Shaping a minibinder against a DsbA family protein

The starting design is an 82-residue minibinder that rests an N-terminal loop and its second helix against a DsbA family protein from Hyphomicrobiales. All structures and binding effects here are inferred by computation, not observed.

Target: MMARVPGPRNIATALLFSLAAVSVVSAQDLLSPAGRSDRPQGAEDAPVTLIEYSSPTCGHCVVYHNDVAPRVHTEYVKTGKVRLIYRPFVRNAIDAAIFMLAESRTGDEYNVVLDAYYRRYNDIAGASNVRALLEEIAETVGINGVEFERVLSDRNGLEPIQQLTGQAVNEFGVRGTPTFFINSKMHVGGLTFETVSAAIDTELMQ

Starting binder: MFFVLFVDLNGDGDFPKEEKAMKKYLERAKKEGNKEALKEFKEYYKNNFNAHYQLLRDEKKKEKLKKKMEKTLKEIEKLLNE

In silico complex, binder last:
């Protein structure tokens, strides 16, 4: 059954063609997120789409977010070359709380909330009272204690994020964070600026 | 790979849907003899518990969660040693 969509078949006679559907996630499927809509940054008609699955409690994600992403934004997103899509990947309850808080915001506030938690990764990892620290951080970005409790109490805020993460795992093969899709090509792990820029540049030349 | 969150930040610490999914996953891993899946799940479950435990305020809910975690980890250890 050579039409089977499973593993690599370099061994099979279908070699003069492409079995992309077997080994590559469809770009159209990647752009149809489950649970909730994307919040793209950059030009809508940018030639390259960069999707990042990330978690603020993941050390490699934090390094990329703080040390690499700003330069990608400046050199590729603001210049119209890349459309950037950040996707929550919920690994634990702390991620869930942070994402629920960020997802409760609209417009630019979404990223302001995420950035605040990414910047405080070490504090959160070492905290003796994580809930109090999450609330303290939320207050620095305009989410007071009443709203903090309301957001965290709303299970409707969690379900879309779980659906988005479930799709990443079950449909797109994401196994950990960070994981990137540059157009439809998967890149696993924390990327350096050199690596991510080379991957983007390769896609720009196609 | 198992992906179901044990998260209820203001609830009573009961996870009936999540536990049903976990039981199915553990039964499959046991049937297949997949020790690697059991080890991976053990670490995932411990990390999920630690994160959730730190976010709860109510001491009774914390104790209930801890007892569930200890029971589940004992079950996984038994499967790993079979």
């Amino acid at each position: 059954m050579m039409a089977r969509v499973p593993g690599p078949r370099n061994i099979a006679t279908a070699l003069l063609f492409s079995l992309a559907a077997v080994s590559v996630v469809s770009a159209q499927d990647l752009l149809s997120p489950a649970g909730r809509s994307d919040r793209p940054q950059g030009a809508e008609d940018a030639p390259v789409t960069l999707i990042e699955y990330s978690s603020p409690t993941c050390g490699h994600c934090v390094v990329y977010h703080n040390d690499v992403a700003p330069r990608v934004h400046t050199e590729y997103v603001k210049t119209g070359k890349v459309r950037l899509i950040y996707r929550p990947f919920v690994r634990n309850a702390i991620d869930a709380a942070i994402f629920m808080l960020a997802e409760s915001r609209t417009g630019d506030e979404y990223n302001v909330v995420l950035d605040a938690y990414y910047r405080r990764y070490n504090d959160i990892a070492g905290a003796s009272n994580v809930r109090a620290l999450l609330e303290e951080i939320a207050e620095t970005v305009g989410i007071n204690g009443v709203e903090f409790e309301r957001v965290l109490s709303d299970r409707n805020g969690l379900e879309p994020i779980q659906q988005l993460t479930g799709q990443a795992v079950n449909e797109f093969g994401v196994r950990g964070t960070p994981t990137f899709f540059i157009n439809s090509k998967m890149h696993v792990g924390g990327l350096t600026f050199e690596t991510v820029s080379a991957a983007i540049d390769t896609e720009l030349m196609q | 790979m198992f992906f179901v969150l044990f998260v209820d930040l203001n609830g009573d610490g009961d996870f009936p849907k999540e536990e049903k999914a976990m039981k199915k996953y553990l039964e499959r891993a046991k049937k297949e003899g997949n020790k690697e899946a059991l080890k991976e799940f053990k670490e995932y479950y411990k990390n999920n518990f630690n994160a959730h435990y730190q976010l709860l305020r109510d001491e009774k809910k914390k104790e209930k969660l801890k007892k569930k975690m200890e029971k589940t980890l004992k079950e996984i250890e038994k499967l790993l040693n079979e």

The binder's Val7, Leu9, Ala51 and Leu55 cover a mostly nonpolar patch formed by the target's Ala93, Ile94, Ala97, Val130, Leu152 and Leu158. Around it, binder Asp8 and Arg57 form salt bridges with target Arg155 and Glu149. Below, mutations are always in the binder, and the residues they contact are the target's. Each variant is made from the parent, the best design so far.

We begin with Leu55→Val + Arg57→Phe. Leu55, in the second helix, touches Ala93, Ile94 and Val130, and its backbone hydrogen-bonds to Arg131. Arg57, in the following loop, lies against Arg131 and pairs with Glu149. In the prediction, the change seems to hurt. No reliable pose emerges. Valine's shorter reach or the loss of the positive charge could be responsible.

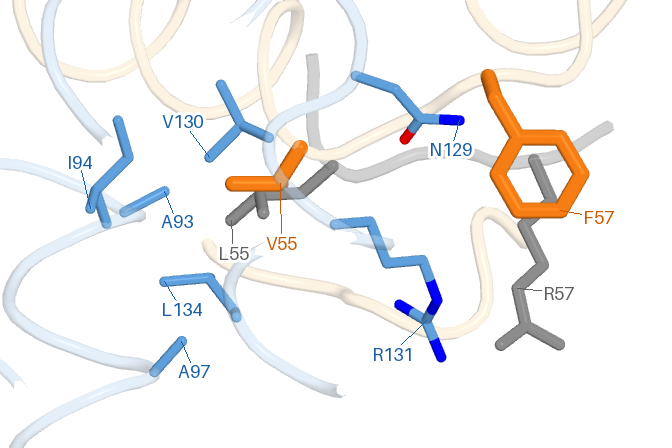
Leu55→Val + Arg57→Phe near Ala93, Ile94, Val130 and Arg131, with old side chains gray, new ones orange and target residues blue. The close-ups each come from a single predicted structure, whose polar contacts are dashed; the text follows the consensus of the predictions, so the two can differ.

In Met1→Trp + Asp8→Trp, both sites belong to the N-terminal loop, where Met1 leans on Arg175 and Asp8 pairs with Arg155. Grafting these onto the parent greatly loosens its predicted grip. The model cannot place this binder with confidence. Tryptophan cannot replace a salt bridge, and its bulk may be awkward at either site.

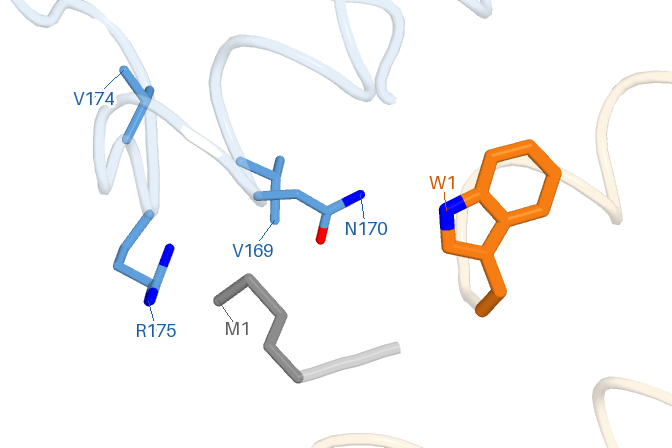
Met1→Trp laid onto the parent's pose, near Val169 and Arg175.

Leu55→Asp alters only the leucine lying on Ala93, Ile94 and Val130. What happens to predicted binding is that it falls steeply. No dependable pose is found, probably because burying a carboxylate against nonpolar residues strips away its water without compensation.

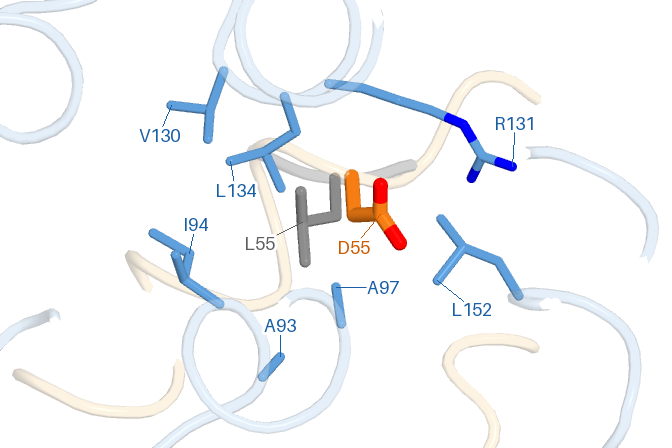
Leu55→Asp laid onto the parent's pose, near Ala93, Ile94 and Val130.

Met1→Gln + Leu9→Met changes the contact with Arg175 and a loop leucine resting on Ala97 and Leu152. Set against the parent, its computed binding is about the same, and the parent stays. The pose shifts: Gln1 only grazes the target, while Met9 keeps leucine's partners and adds Ala96. One flexible nonpolar side chain apparently stands in for another.

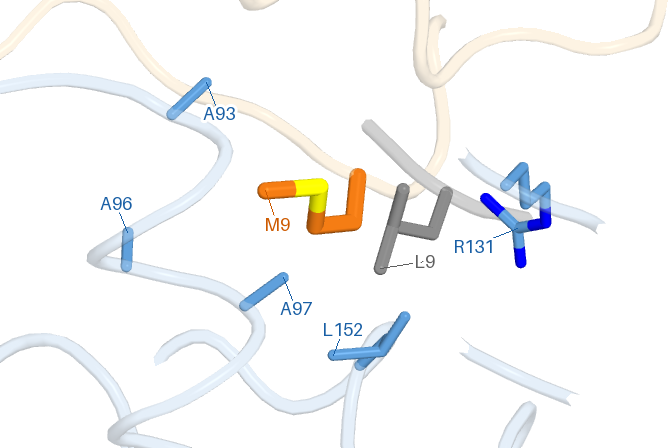
Leu9→Met beside Ala96, Ala97 and Leu152.

Asp8→Gly + Arg57→Gln replaces the residues paired with Arg155 and Glu149. Versus the parent, this variant is predicted to be the weaker binder. Gln57 hydrogen-bonds to Arg131, but both salt bridges vanish, and in the shifted pose binder Val7 leaves Ala93. The charge pairs may help position the binder, though their separate worth is unknown.

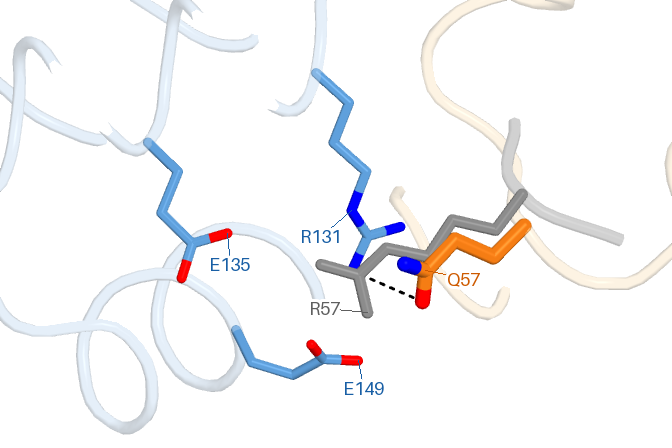
Arg57→Gln beside Arg131 and Glu149.

Ala51→Trp + His52→Met changes neighbors in the second helix. Ala51 sits on Asn92, Ala93 and Ile94, and His52 just brushes Ala93. Here the takeaway is that modelled binding improves, so this becomes the parent. Trp51 touches Asn92 and Ile94, Met52 remains marginal, and a shift in pose gives binder Leu5 a backbone hydrogen bond to Gln162. This variant alone cannot tell us which mutation helps.

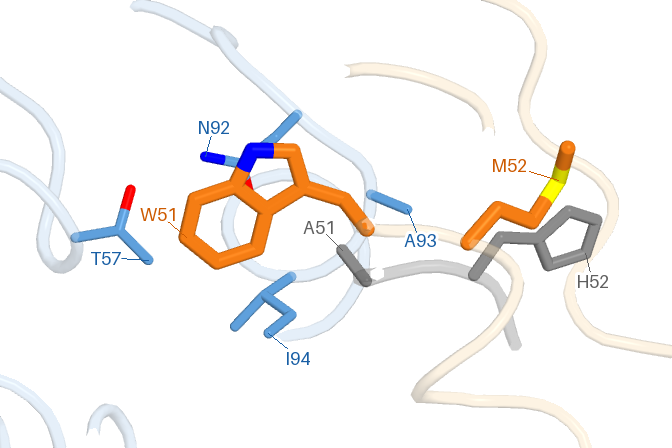
Ala51→Trp + His52→Met near Asn92, Ala93 and Ile94.

Leu9→His replaces a residue that now touches Ala97 and Leu152 and hydrogen-bonds to Arg131 through its backbone. The change seems to hurt predicted binding badly. The binder has no convincing pose, suggesting that a rigid, polar ring suits this nonpolar surface poorly.

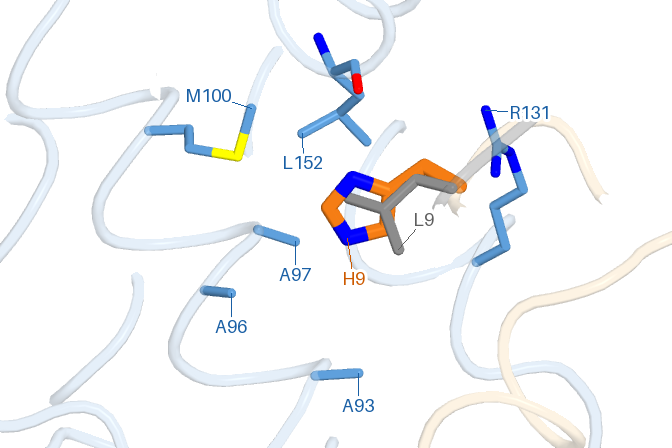
Leu9→His near Ala97, Met100 and Leu152.

Leu9→Met, alone this time, exchanges the same leucine on Ala97 and Leu152. Grafting it onto the parent leaves the computed grip essentially unchanged, and leucine is kept. Met9 adds Ala96, while binder Leu55 loses Val130. Either flexible nonpolar residue appears adequate.

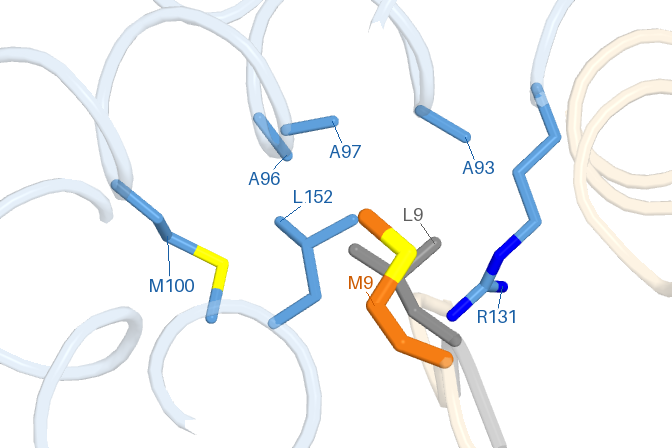
Leu9→Met near Ala96, Ala97 and Leu152.

Trp51→Ala removes the large ring from Asn92 and Ile94 while retaining Met52. Predicted binding goes up, giving a new parent. Ala51 touches only Ile94, and the binder resettles, with its Phe3 on Arg175, Asn10 on Arg155 and Asn48 on Asn92. A small residue may let the helix seat better. Since this design differs from the start only by His52→Met, that mutation is beneficial in the model, although its faint contact does not explain why.

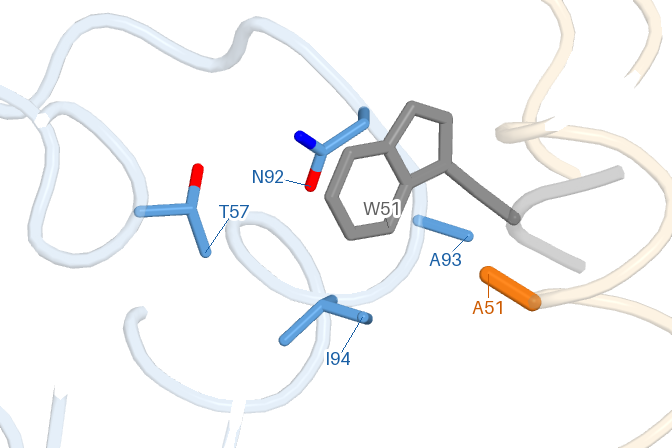
Trp51→Ala beside Asn92, Ala93 and Ile94.

Next is Leu5→Ser + Leu55→Met. Leu5, in the N-terminal loop, lies on Val90 and Arg91, and Leu55 now touches Ala93, Ala97, Val130 and Arg131. Set against the parent, the variant's modelled binding is superior, and both mutations carry forward. Ser5 hydrogen-bonds to the backbone of Val90, while Met55 trades Ala97 and Val130 for Ile94 and Leu134. Binder Leu9 also reaches Met100, and binder Asn48 bonds to the backbone of Arg91. A hydroxyl plausibly suits the target loop's backbone, and a supple methionine the nonpolar patch, but the credit cannot be divided.

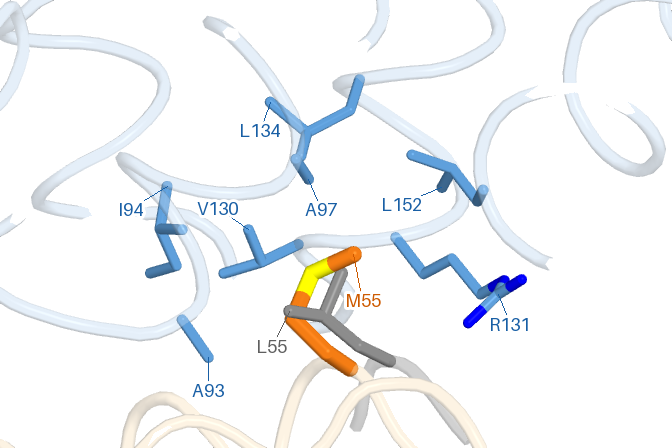
Leu55→Met among Ala93, Ile94, Arg131 and Leu134.

Met52→Gln + Arg57→Lys changes the light contact with Ala93 and the partner of Glu149. Versus the parent, the model makes this the weaker binder. Lys57 preserves the salt bridge and Gln52 settles onto Ala93, but binder Ser5 loses Arg91, and a salt bridge from the parent's Asp12 to Arg155 disappears. A polar amide may be unwelcome against Ala93, though either mutation could be responsible.

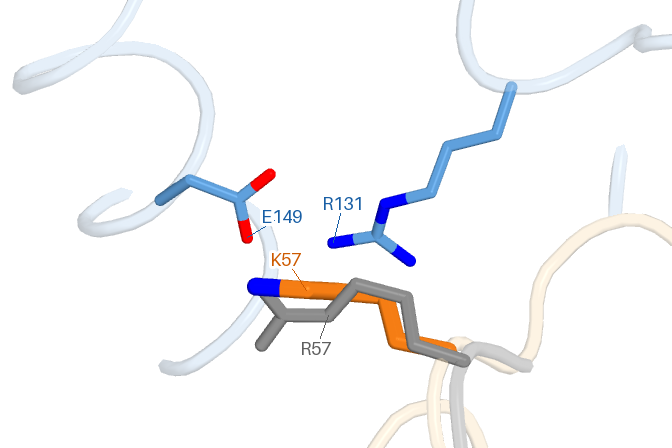
Arg57→Lys beside Arg131 and Glu149.

Asn48→Gln lengthens the helix residue that hydrogen-bonds to the backbone of Arg91. The takeaway is that predicted binding holds steady, so Asn48 stays. Glutamine makes the same bond, suggesting that the amide matters more than its exact reach.

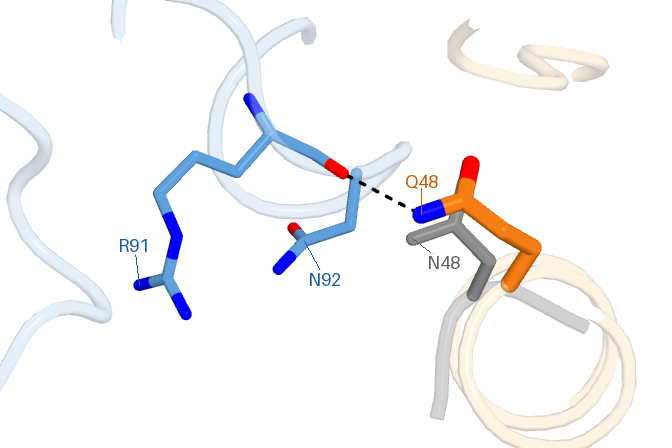
Asn48→Gln beside Arg91 and Asn92.

Asn34→Asp + Arg57→Lys combines a loop site lacking steady target contact with the arginine paired to Glu149. Computationally, the change seems to do nothing, and the parent stands. Asp34 makes no lasting contact, and Lys57 keeps the salt bridge. Either positive residue apparently serves, which points to Met52→Gln as the likelier cause of the earlier loss.

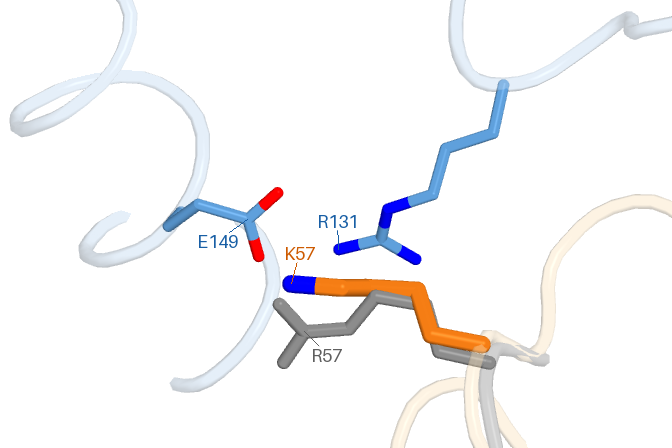
Arg57→Lys near Arg131 and Glu149.

Leu9→Phe + Ala51→Leu enlarges two residues, the first on Ala93, Ala97 and Met100, the second on Asn92 and Ile94. Grafting them onto the parent sharply loosens its modelled grip. Both keep their partners and Phe9 adds Leu152, yet the binder loses its Asp12 salt bridge and its Asn48 bond to Arg91. Extra bulk at either site may displace these polar contacts.

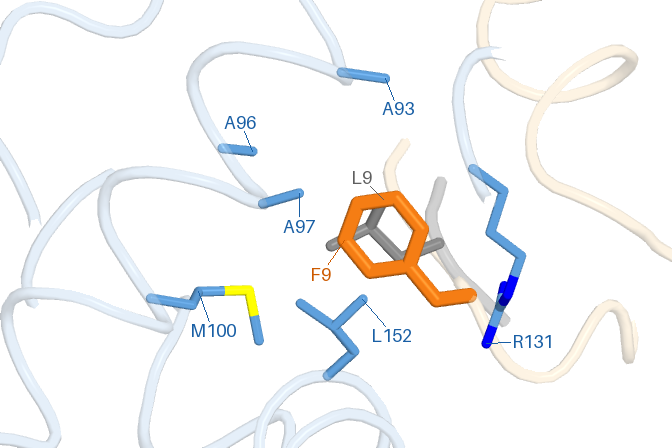
Leu9→Phe among Ala93, Ala97, Met100 and Leu152.

Phe2→Tyr + Asn48→Pro changes a loop residue with no steady contact and the helix residue bonded to Arg91. Predicted binding goes far down. Tyr2 gains Val169, but Pro48 scarcely reaches the target, and the Asp12 salt bridge is lost. Proline cannot donate a hydrogen bond and tends to distort helices, making it the likelier, though unproven, cause.

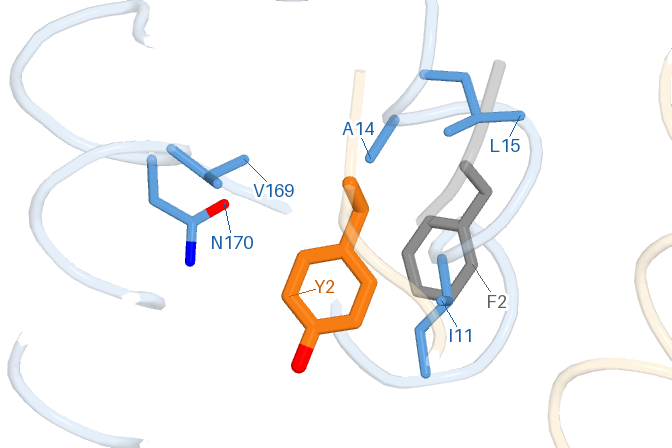
Phe2→Tyr near Val169 and Asn170, with the parent laid onto the variant's pose.

The best design overall carries Leu5→Ser + His52→Met + Leu55→Met. It has a confidently modelled interface and is predicted to bind far better than the start.

Final binder: MFFVSFVDLNGDGDFPKEEKAMKKYLERAKKEGNKEALKEFKEYYKNNFNAMYQMLRDEKKKEKLKKKMEKTLKEIEKLLNE

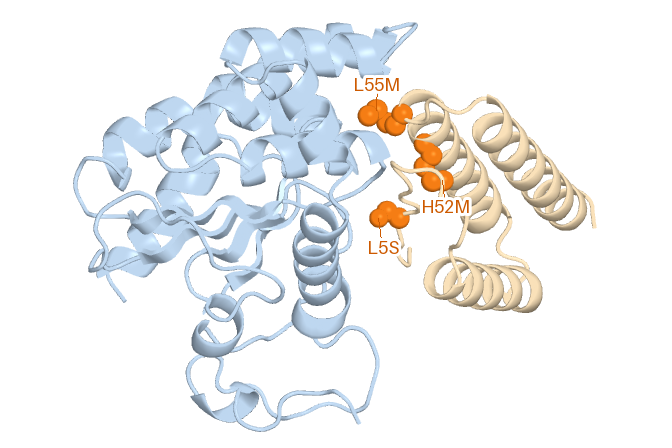
The final complex, with the target pale blue, the binder pale orange and side chains that differ from the start as orange spheres.

The predictions favor flexible nonpolar side chains over the target's Ala93, Ile94, Ala97, Met100 and Leu134: leucine or methionine at binder position 9, and methionine at 55, tested together with serine at 5. They also prefer a small alanine at 51 and methionine at 52. Around that core, the favored design offers Ser5 and an amide at 48 to the backbone of target Val90 and Arg91, Asp12 to target Arg155, and a positive charge at 57 to target Glu149. The computed results argue against histidine at 9 and aspartate at 55 and, less directly, against added bulk at 9 or 51, proline at 48 and removing the salt bridges.